The starting design is a 75-residue minibinder that lays its third helix against a helical surface of the target, a DUF2470 domain-containing protein from Actinomycetes.

Target sequence: MPFDDATCDAVLAHMNDGHRDDSLRIVQAHGHPGATEAEMTGLDEHGGTWHVTEGTAEATLRVGWPDAPVTERAGLRAAVVALHDEAVRRLEAPQDHR

Starting binder sequence: GLLERFRAEFERRAEELVTLERPEFERRAGELLEEFARRFEEAGAPRSARQQFRFHMSWVLFDAGEEQARLAAAR

Computed backbone of the complex, before any changes:
């Protein structure tokens, strides 16, 4: 694993202590458009994991990094930012697949 | 583009804060983010770009905060 526990914990804390709105956009764009809450629960070189809530329903969502594997701490920031950039773009655009 | 130019300036400004003591760093970092968010909005950035910008800059401050902590520990 390219990331020690302290690195993972710091990233999770950053996302969960002030950026839950950003996590929410990520999960809404990646299969849970009706989600009401999201918490980032894990990460590794291949992707991130979120706990997703919609009302009383709960799910675990795994989203792969756009350019996996990510082997450096700086790449992890870029990966999360890339997911969020795409999420914002998807939520702004119509979600029609036809 | 506009995001790239604002990001580059924000990064330079954030690096200037890493030598401050932690409470002052946190205060000045917050002020810096709000200053740039306002300027980005005043430049005409739409809501989606402003959401992206804030998240981008929050990570710049995350990195600067770790550097501030390393420098403070070395003193």
């Amino acid at each position: 694993m390219p990331f020690d526990d302290a690195t993972c914990d710091a990233v999770l804390a950053h996302m969960n202590d002030g950026h839950r709105d950003d996590s929410l956009r990520i999960v809404q764009a990646h299969g849970h458009p009706g989600a009401t809450e999201a918490e980032m629960t894990g990460l590794d070189e291949h992707g991130g994991t979120w706990h997703v809530t919609e009302g009383t329903a709960e799910a675990t969502l795994r989203v792969g990094w756009p350019d996996a594997p990510v082997t450096e701490r700086a790449g992890l920031r870029a990966a999360v930012v890339a997911l969020h950039d795409e999420a914002v773009r998807r939520l702004e655009a119509p979600q029609d697949h036809r | 583009g506009l995001l790239e130019r604002f990001r580059a300036e924000f990064e330079r400004r954030a690096e200037e804060l890493v030598t401050l003591e932690r409470p002052e760093f946190e205060r000045r970092a917050g002020e810096l983010l709000e200053e740039f968010a306002r300027r980005f909005e005043e430049a005409g950035a739409p809501r989606s770009a402003r959401q992206q910008f804030r998240f981008h800059m929050s990570w710049v401050l995350f990195d600067a905060g770790e550097e501030q902590a390393r420098l403070a520990a070395a003193r």

Every complex here is a computed model, and every outcome is a prediction drawn from it, not a measurement.

At one end of the helix, binder Gln51 rests against target Arg25, while binder Gln52 touches target Asp85 and Val88 and hydrogen-bonds to the Asp85 backbone. Binder Phe55 sits among target Met15, His19, Asp22, Val80, Val81 and His84. Binder His56 lies against target Val81 and Asp85, hydrogen-bonding to the latter.

Further along, binder Ser58 hydrogen-bonds to target His14, and binder Trp59 spreads over target Val11, His14, Met15, Arg77, Val80 and Val81. Binder Phe62 covers target Ala10 and His14. Binder Asp63 and Glu66 form salt bridges with target Arg77 and Arg73, respectively. Each variant edits the running best, initially this design, and is compared with it.

The first variant changes valine 60 to glutamine and glutamate 66 to valine, and it ranks about the same. Either residue at position 60 only grazes target Arg77. Val66 gives up the salt bridge to target Arg73 but still leans on it. Binder Asp63 now pairs with that arginine, binder Arg7 pairs with target Asp85, and binder Ser58 hydrogen-bonds to target His19, which may offset the loss. Neither edit is kept.

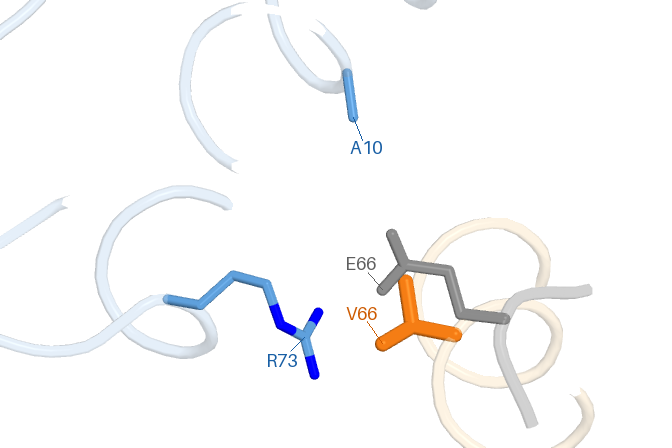
Glutamate 66 to valine near target Ala10 and Arg73, with the old side chain gray, the new one orange and target residues blue. Dashes in these pictures mark polar contacts in a single prediction; a bond that most other predictions lack is treated as absent in the text.

Changing phenylalanine 62 to aspartate together with glutamate 66 to valine decreases predicted affinity. Asp62 keeps contact with target His14 but loses Ala10, and Val66 has no lasting partner. A short, charged side chain is plausibly a poor cover for an alanine methyl group, although the two edits are not separated here.

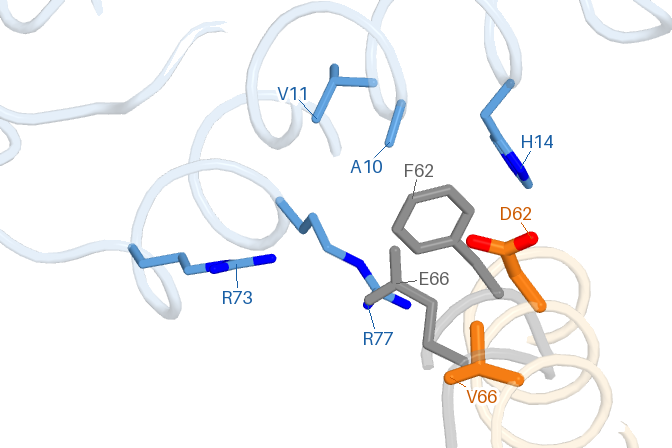
Phenylalanine 62 to aspartate and glutamate 66 to valine, with target Ala10, His14 and Arg73.

With arginine 47 to glutamate, predicted affinity is essentially unchanged. Neither side chain holds a contact with the target, which probably explains why reversing the charge matters so little. A hydrogen bond appears between binder Ser58 and target His19 without lifting the rank.

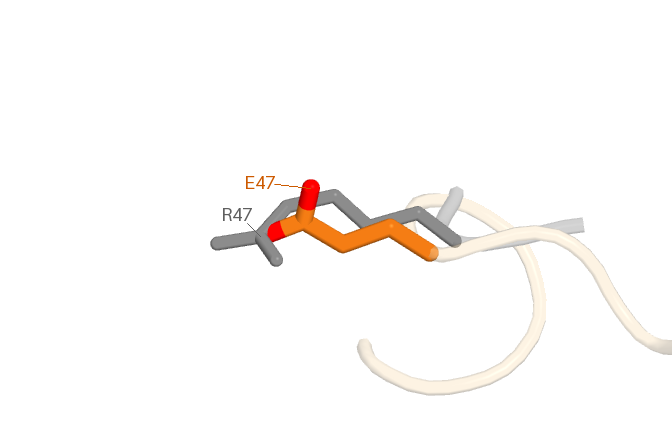
Arginine 47 to glutamate, with no target residue near enough to draw.

The variant with phenylalanine 55 to asparagine ranks far lower. The original ring is surrounded by target side chains, including the nonpolar Met15, Val80 and Val81. With asparagine, the binder cannot be placed reliably, so there are no new contacts to interpret. The likely cause is that a small polar amide cannot replace the ring's hydrophobic surface.

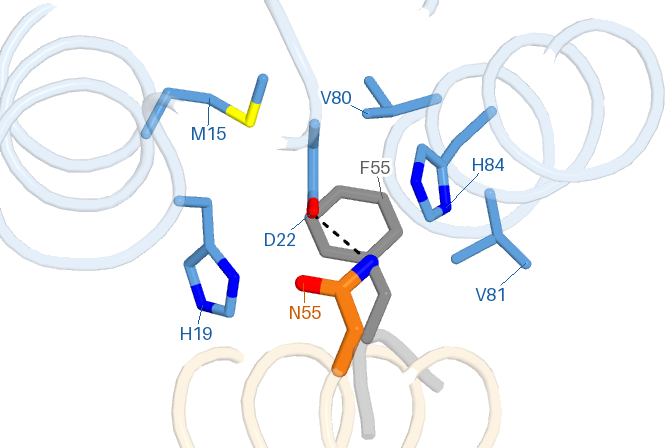
Phenylalanine 55 to asparagine among target Met15, His19, Val80, Val81 and His84.

Next come valine 60 to tyrosine and phenylalanine 62 to leucine, a pair that underperforms in silico. Despite its size, Tyr60 only skims target Arg77, as valine does. Leu62 touches target His14 but not Ala10, while binder Ser58 gains the hydrogen bond to target His19. Hydrophobicity alone may not be enough at position 62, though the tyrosine could also contribute to the drop.

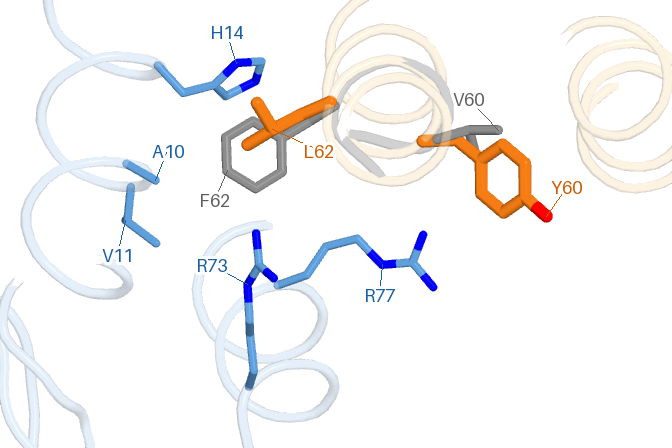
Phenylalanine 62 to leucine and valine 60 to tyrosine, with target Ala10, His14 and Arg77.

Changing phenylalanine 55 to tryptophan decreases predicted affinity sharply. The well-defined packing of the phenyl ring gives way to a complex whose arrangement is uncertain. Since tryptophan is also aromatic, the site seems to select for size and shape, and the larger fused rings may not fit between the target's side chains.

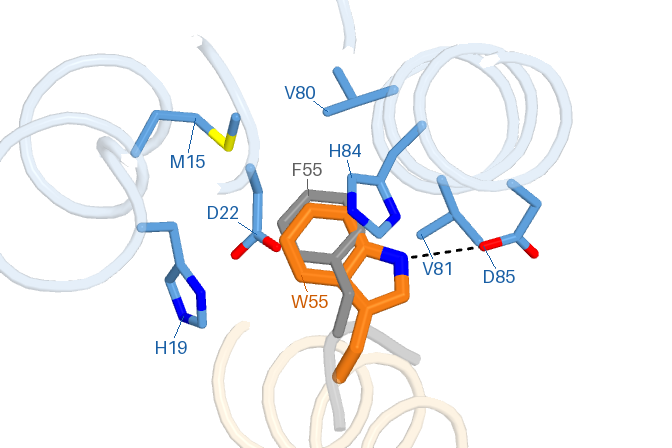
Phenylalanine 55 to tryptophan among target Met15, His19, Val81, His84 and Asp85.

On its own, phenylalanine 62 to asparagine is inferior by the score. Asn62 retains target His14 and loses Ala10, and new packing and hydrogen bonding between binder Ser58 and target His19 do not make up the difference. This single edit shows that position 62 matters in its own right. Aspartate, leucine and asparagine all miss target Ala10, suggesting that a ring supplies useful reach.

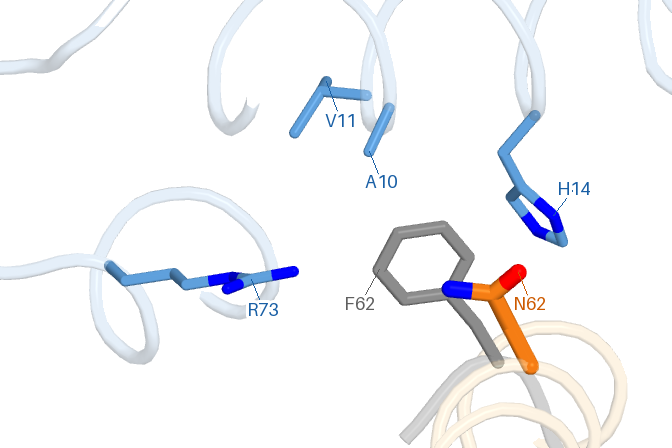
Phenylalanine 62 to asparagine beside target Ala10, Val11, His14 and Arg73.

Combining histidine 56 to leucine with aspartate 63 to leucine leaves the rank about level. Leu56 keeps target Val81 but lets go of Asp85. Leu63 trades the salt bridge with target Arg77 for packing against both Arg73 and Arg77, a reminder that arginine has a nonpolar stem as well as a charged tip. Binder Glu11 now forms a salt bridge with target Arg77, and binder Val60 settles against it, so gains and losses may cancel. The starting design remains the running best.

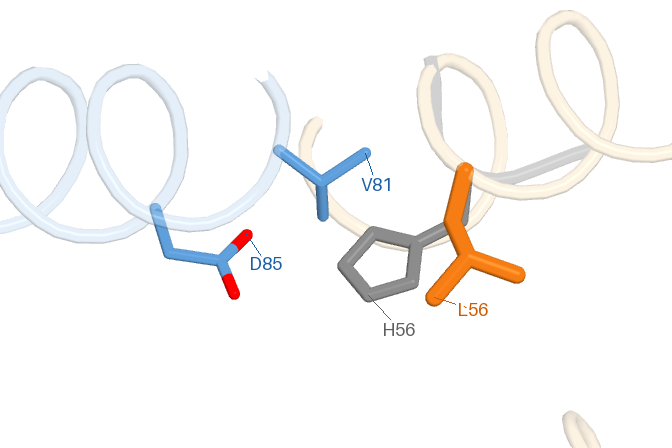
Histidine 56 to leucine beside target Val81 and Asp85.

With glutamine 51 to isoleucine, predicted affinity increases. Both side chains lie against target Arg25, so the contacts alone do not explain the gain. One possibility is that the branched, less flexible hydrocarbon is a better match for the arginine's stem. This variant becomes the running best, and Ile51 is carried forward.

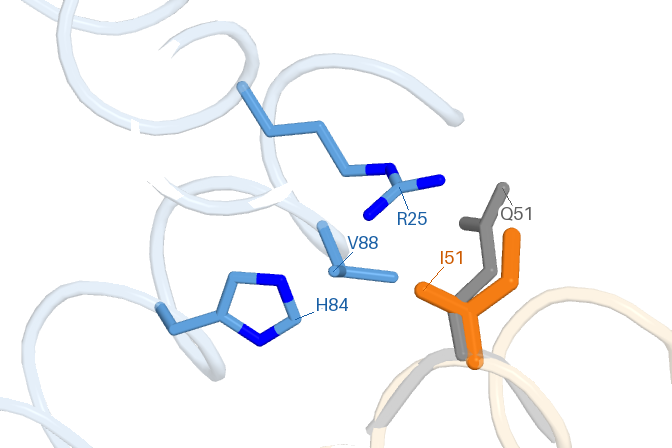
Glutamine 51 to isoleucine near target Arg25, His84 and Val88.

Changing glutamate 67 to arginine makes no real difference by the score and is not kept. Position 67 has no persistent target contact with either charge. A residue can belong to the binding helix and still lie outside the interface.

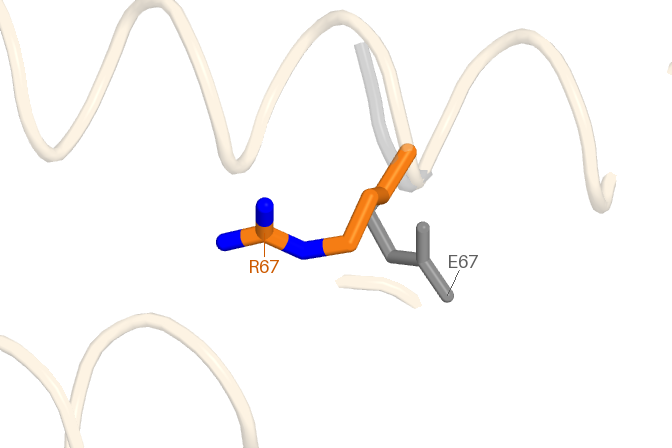
Glutamate 67 to arginine, with no target residue within drawing distance.

The variant with histidine 56 to asparagine performs on a par with the running best in silico. Asn56 stays against target Val81 but loses both the packing and the hydrogen bond with target Asp85. That hydrogen bond apparently adds little, as is common when polar groups can bond to water instead.

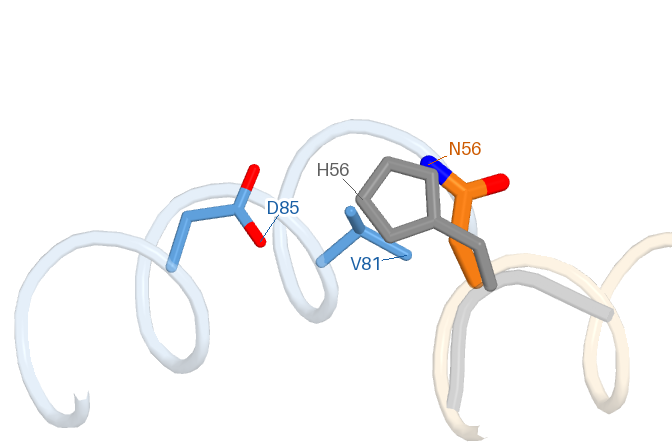
Histidine 56 to asparagine beside target Val81 and Asp85.

At the same position, histidine 56 to arginine leaves predicted affinity about where it is. Arg56 keeps target Val81 and replaces the hydrogen bond to target Asp85 with a salt bridge. The cost of ordering a long side chain and stripping water from the charges may cancel the attraction. The running best retains His56.

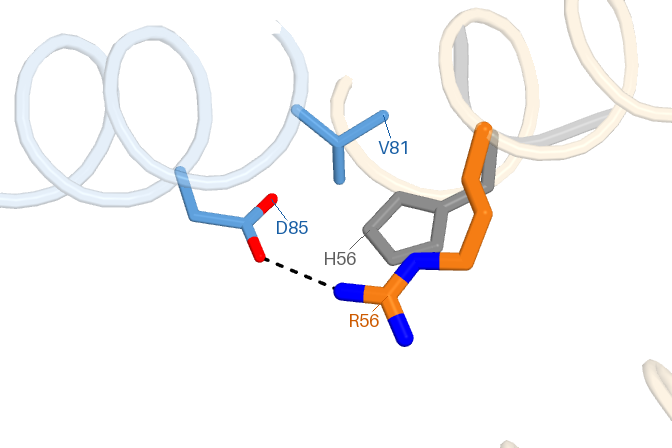
Histidine 56 to arginine beside target Val81 and Asp85.

A variant carrying glutamine 52 to valine and phenylalanine 55 to glutamate underperforms by a wide margin in silico. No dependable binding geometry emerges. Valine cannot make glutamine's side-chain hydrogen bond to the backbone of target Asp85, and glutamate would bring negative charge into a partly nonpolar site beside target Asp22. Either could hurt, though the earlier single edits suggest that losing Phe55 may be enough.

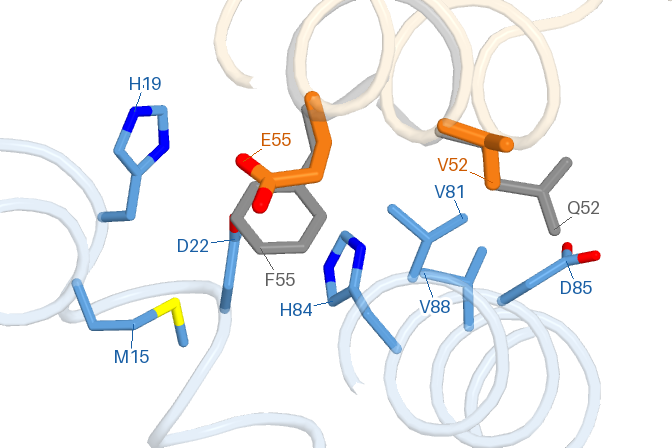
Phenylalanine 55 to glutamate and glutamine 52 to valine, with target Met15, Asp22, Val81, Asp85 and Val88.

Pairing phenylalanine 55 to glutamine with phenylalanine 62 to tryptophan gives a variant that ranks lower. Gln55 keeps target Asp22, Val81 and His84 but loses Met15, His19 and Val80. Trp62 holds target Ala10 and His14 and adds Val11 and Arg73. Target Asp85 meanwhile parts from binder His56 and pairs with binder Arg7. Lost packing at 55 probably outweighs any benefit at 62, but the tryptophan's own effect is unknown.

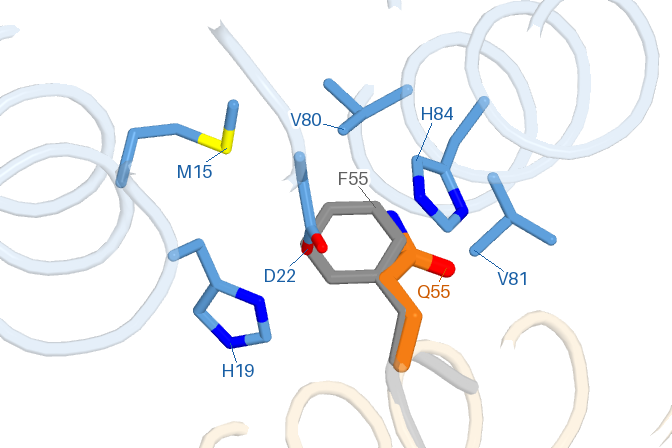
Phenylalanine 55 to glutamine among target Met15, His19, Asp22, Val80, Val81 and His84.

Predicted affinity after changing phenylalanine 55 to serine decreases. Ser55 hydrogen-bonds to target Asp22, but all the ring's packing is gone, as is the hydrogen bond from binder Ser58 to target His14. A polar contact appears to be a poor exchange for a filled pocket. The drop is milder than with asparagine, but Ile51 is now present, so the two are not directly comparable.

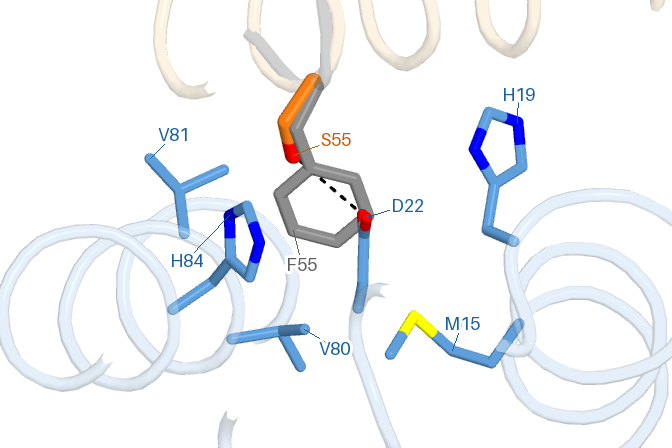
Phenylalanine 55 to serine among target Met15, His19, Asp22, Val80, Val81 and His84.

The edit arginine 47 to glutamate returns, now alongside Ile51, and the rank holds steady. As before, neither residue engages the target in any sustained way. The position seems indifferent to this charge reversal in both settings, and Arg47 stays.

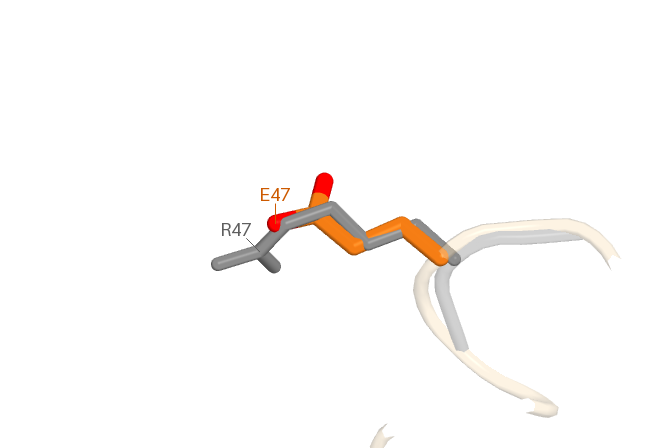
Arginine 47 to glutamate, with the target too distant for any residue to be drawn.

Changing phenylalanine 62 to tyrosine and glutamate 66 to aspartate yields a variant that is far inferior by the score. Tyr62 touches target His14 but loses Ala10. Asp66, one methylene shorter than glutamate, loses the salt bridge to target Arg73 and finds no replacement. Weakening neighboring turns together may loosen this end of the helix, but the drop cannot be assigned to either edit.

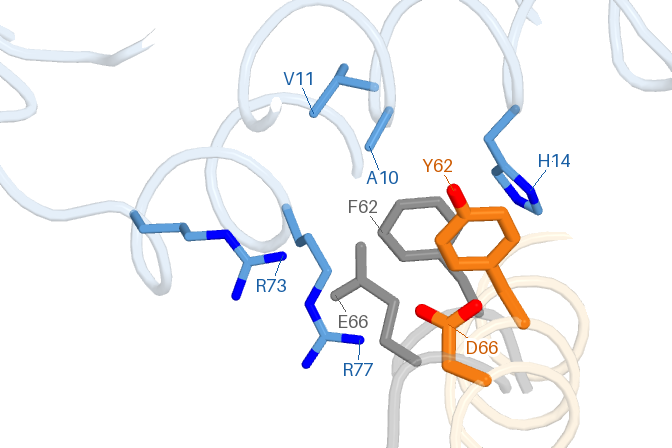
Phenylalanine 62 to tyrosine and glutamate 66 to aspartate, with target Ala10, His14 and Arg73.

The variant with isoleucine 51 to lysine underperforms in silico. Lys51 still lies along target Arg25, but it brings a positive charge close to the arginine's own. Repulsion is the natural inference, and it fits the order at this position: nonpolar isoleucine ranks above both polar glutamine and cationic lysine.

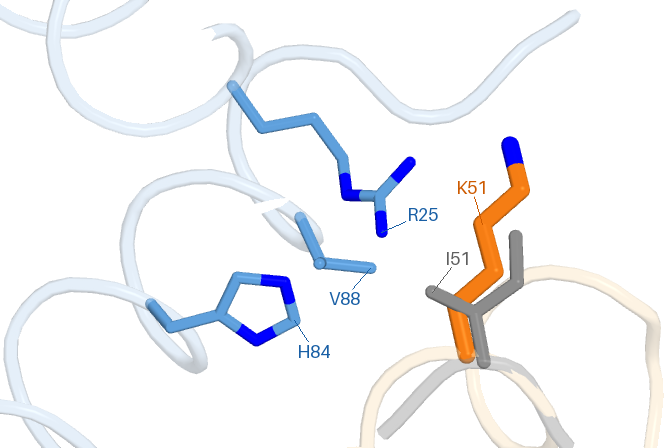
Isoleucine 51 to lysine near target Arg25, His84 and Val88.

With histidine 56 to phenylalanine and phenylalanine 62 to tyrosine, the design ranks higher and becomes the running best. Phe56 rests on target Val81 and gives up Asp85. Tyr62 keeps target His14 and replaces packing against Ala10 with a hydrogen bond to its backbone. Binder Arg7 and Asp63 gain salt bridges with target Asp85 and Arg73, respectively, and binder Val60 meets target Arg77, while binder Ser58 loses its bond to target His14.

Tyr62 also occurs in the much lower-ranking variant with Asp66, where the backbone hydrogen bond is absent, so its value may depend on its neighbors. Neither of the present edits is tested alone, and the credit belongs to the pair.

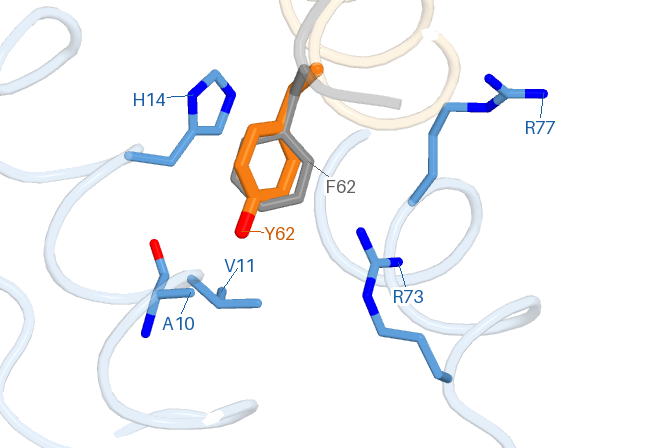
Phenylalanine 62 to tyrosine near target Ala10, Val11, His14, Arg73 and Arg77.

This variant is the overall best. It carries glutamine 51 to isoleucine, histidine 56 to phenylalanine and phenylalanine 62 to tyrosine, ranks far higher than the starting design, and has a confidently modeled interface.

Final binder sequence: GLLERFRAEFERRAEELVTLERPEFERRAGELLEEFARRFEEAGAPRSARIQFRFFMSWVLYDAGEEQARLAAAR

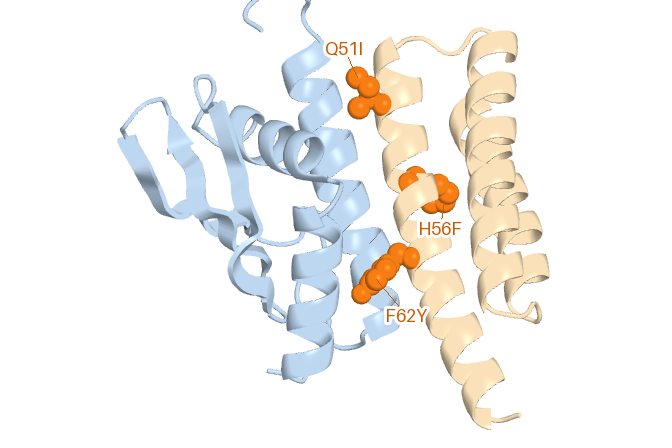
The whole final complex, with the target pale blue, the binder pale orange and the side chains that differ from the start as orange spheres.

Against this target, the predictions favor a helix with an aromatic center. Binder position 55 calls for phenylalanine in the pocket around target Met15, Val80 and Val81, since every variant that replaces it ranks lower. Binder Trp59 packs broadly next to it and probably shares the load, although it is never edited. At binder position 62, the favored side chain is a ring that reaches both target Ala10 and His14: phenylalanine, or tyrosine when accompanied by Phe56 and Glu66. At position 51, nonpolar isoleucine is the preferred partner for target Arg25. Position 56 accepts varied side chains, all of which touch target Val81.

Around this center, the best model has complementary charges, with binder Glu11, Asp63 and Glu66 facing the patch formed by target Arg73 and Arg77, and binder Arg7 facing target Asp85. Individual salt bridges appear replaceable when another acidic residue takes over, and charge reversals at binder positions 47 and 67 change little. The predictions argue against polar, charged or oversized residues at binder position 55, smaller nonaromatic residues at 62, a positive charge at 51, and shortening Glu66 to aspartate alongside Tyr62.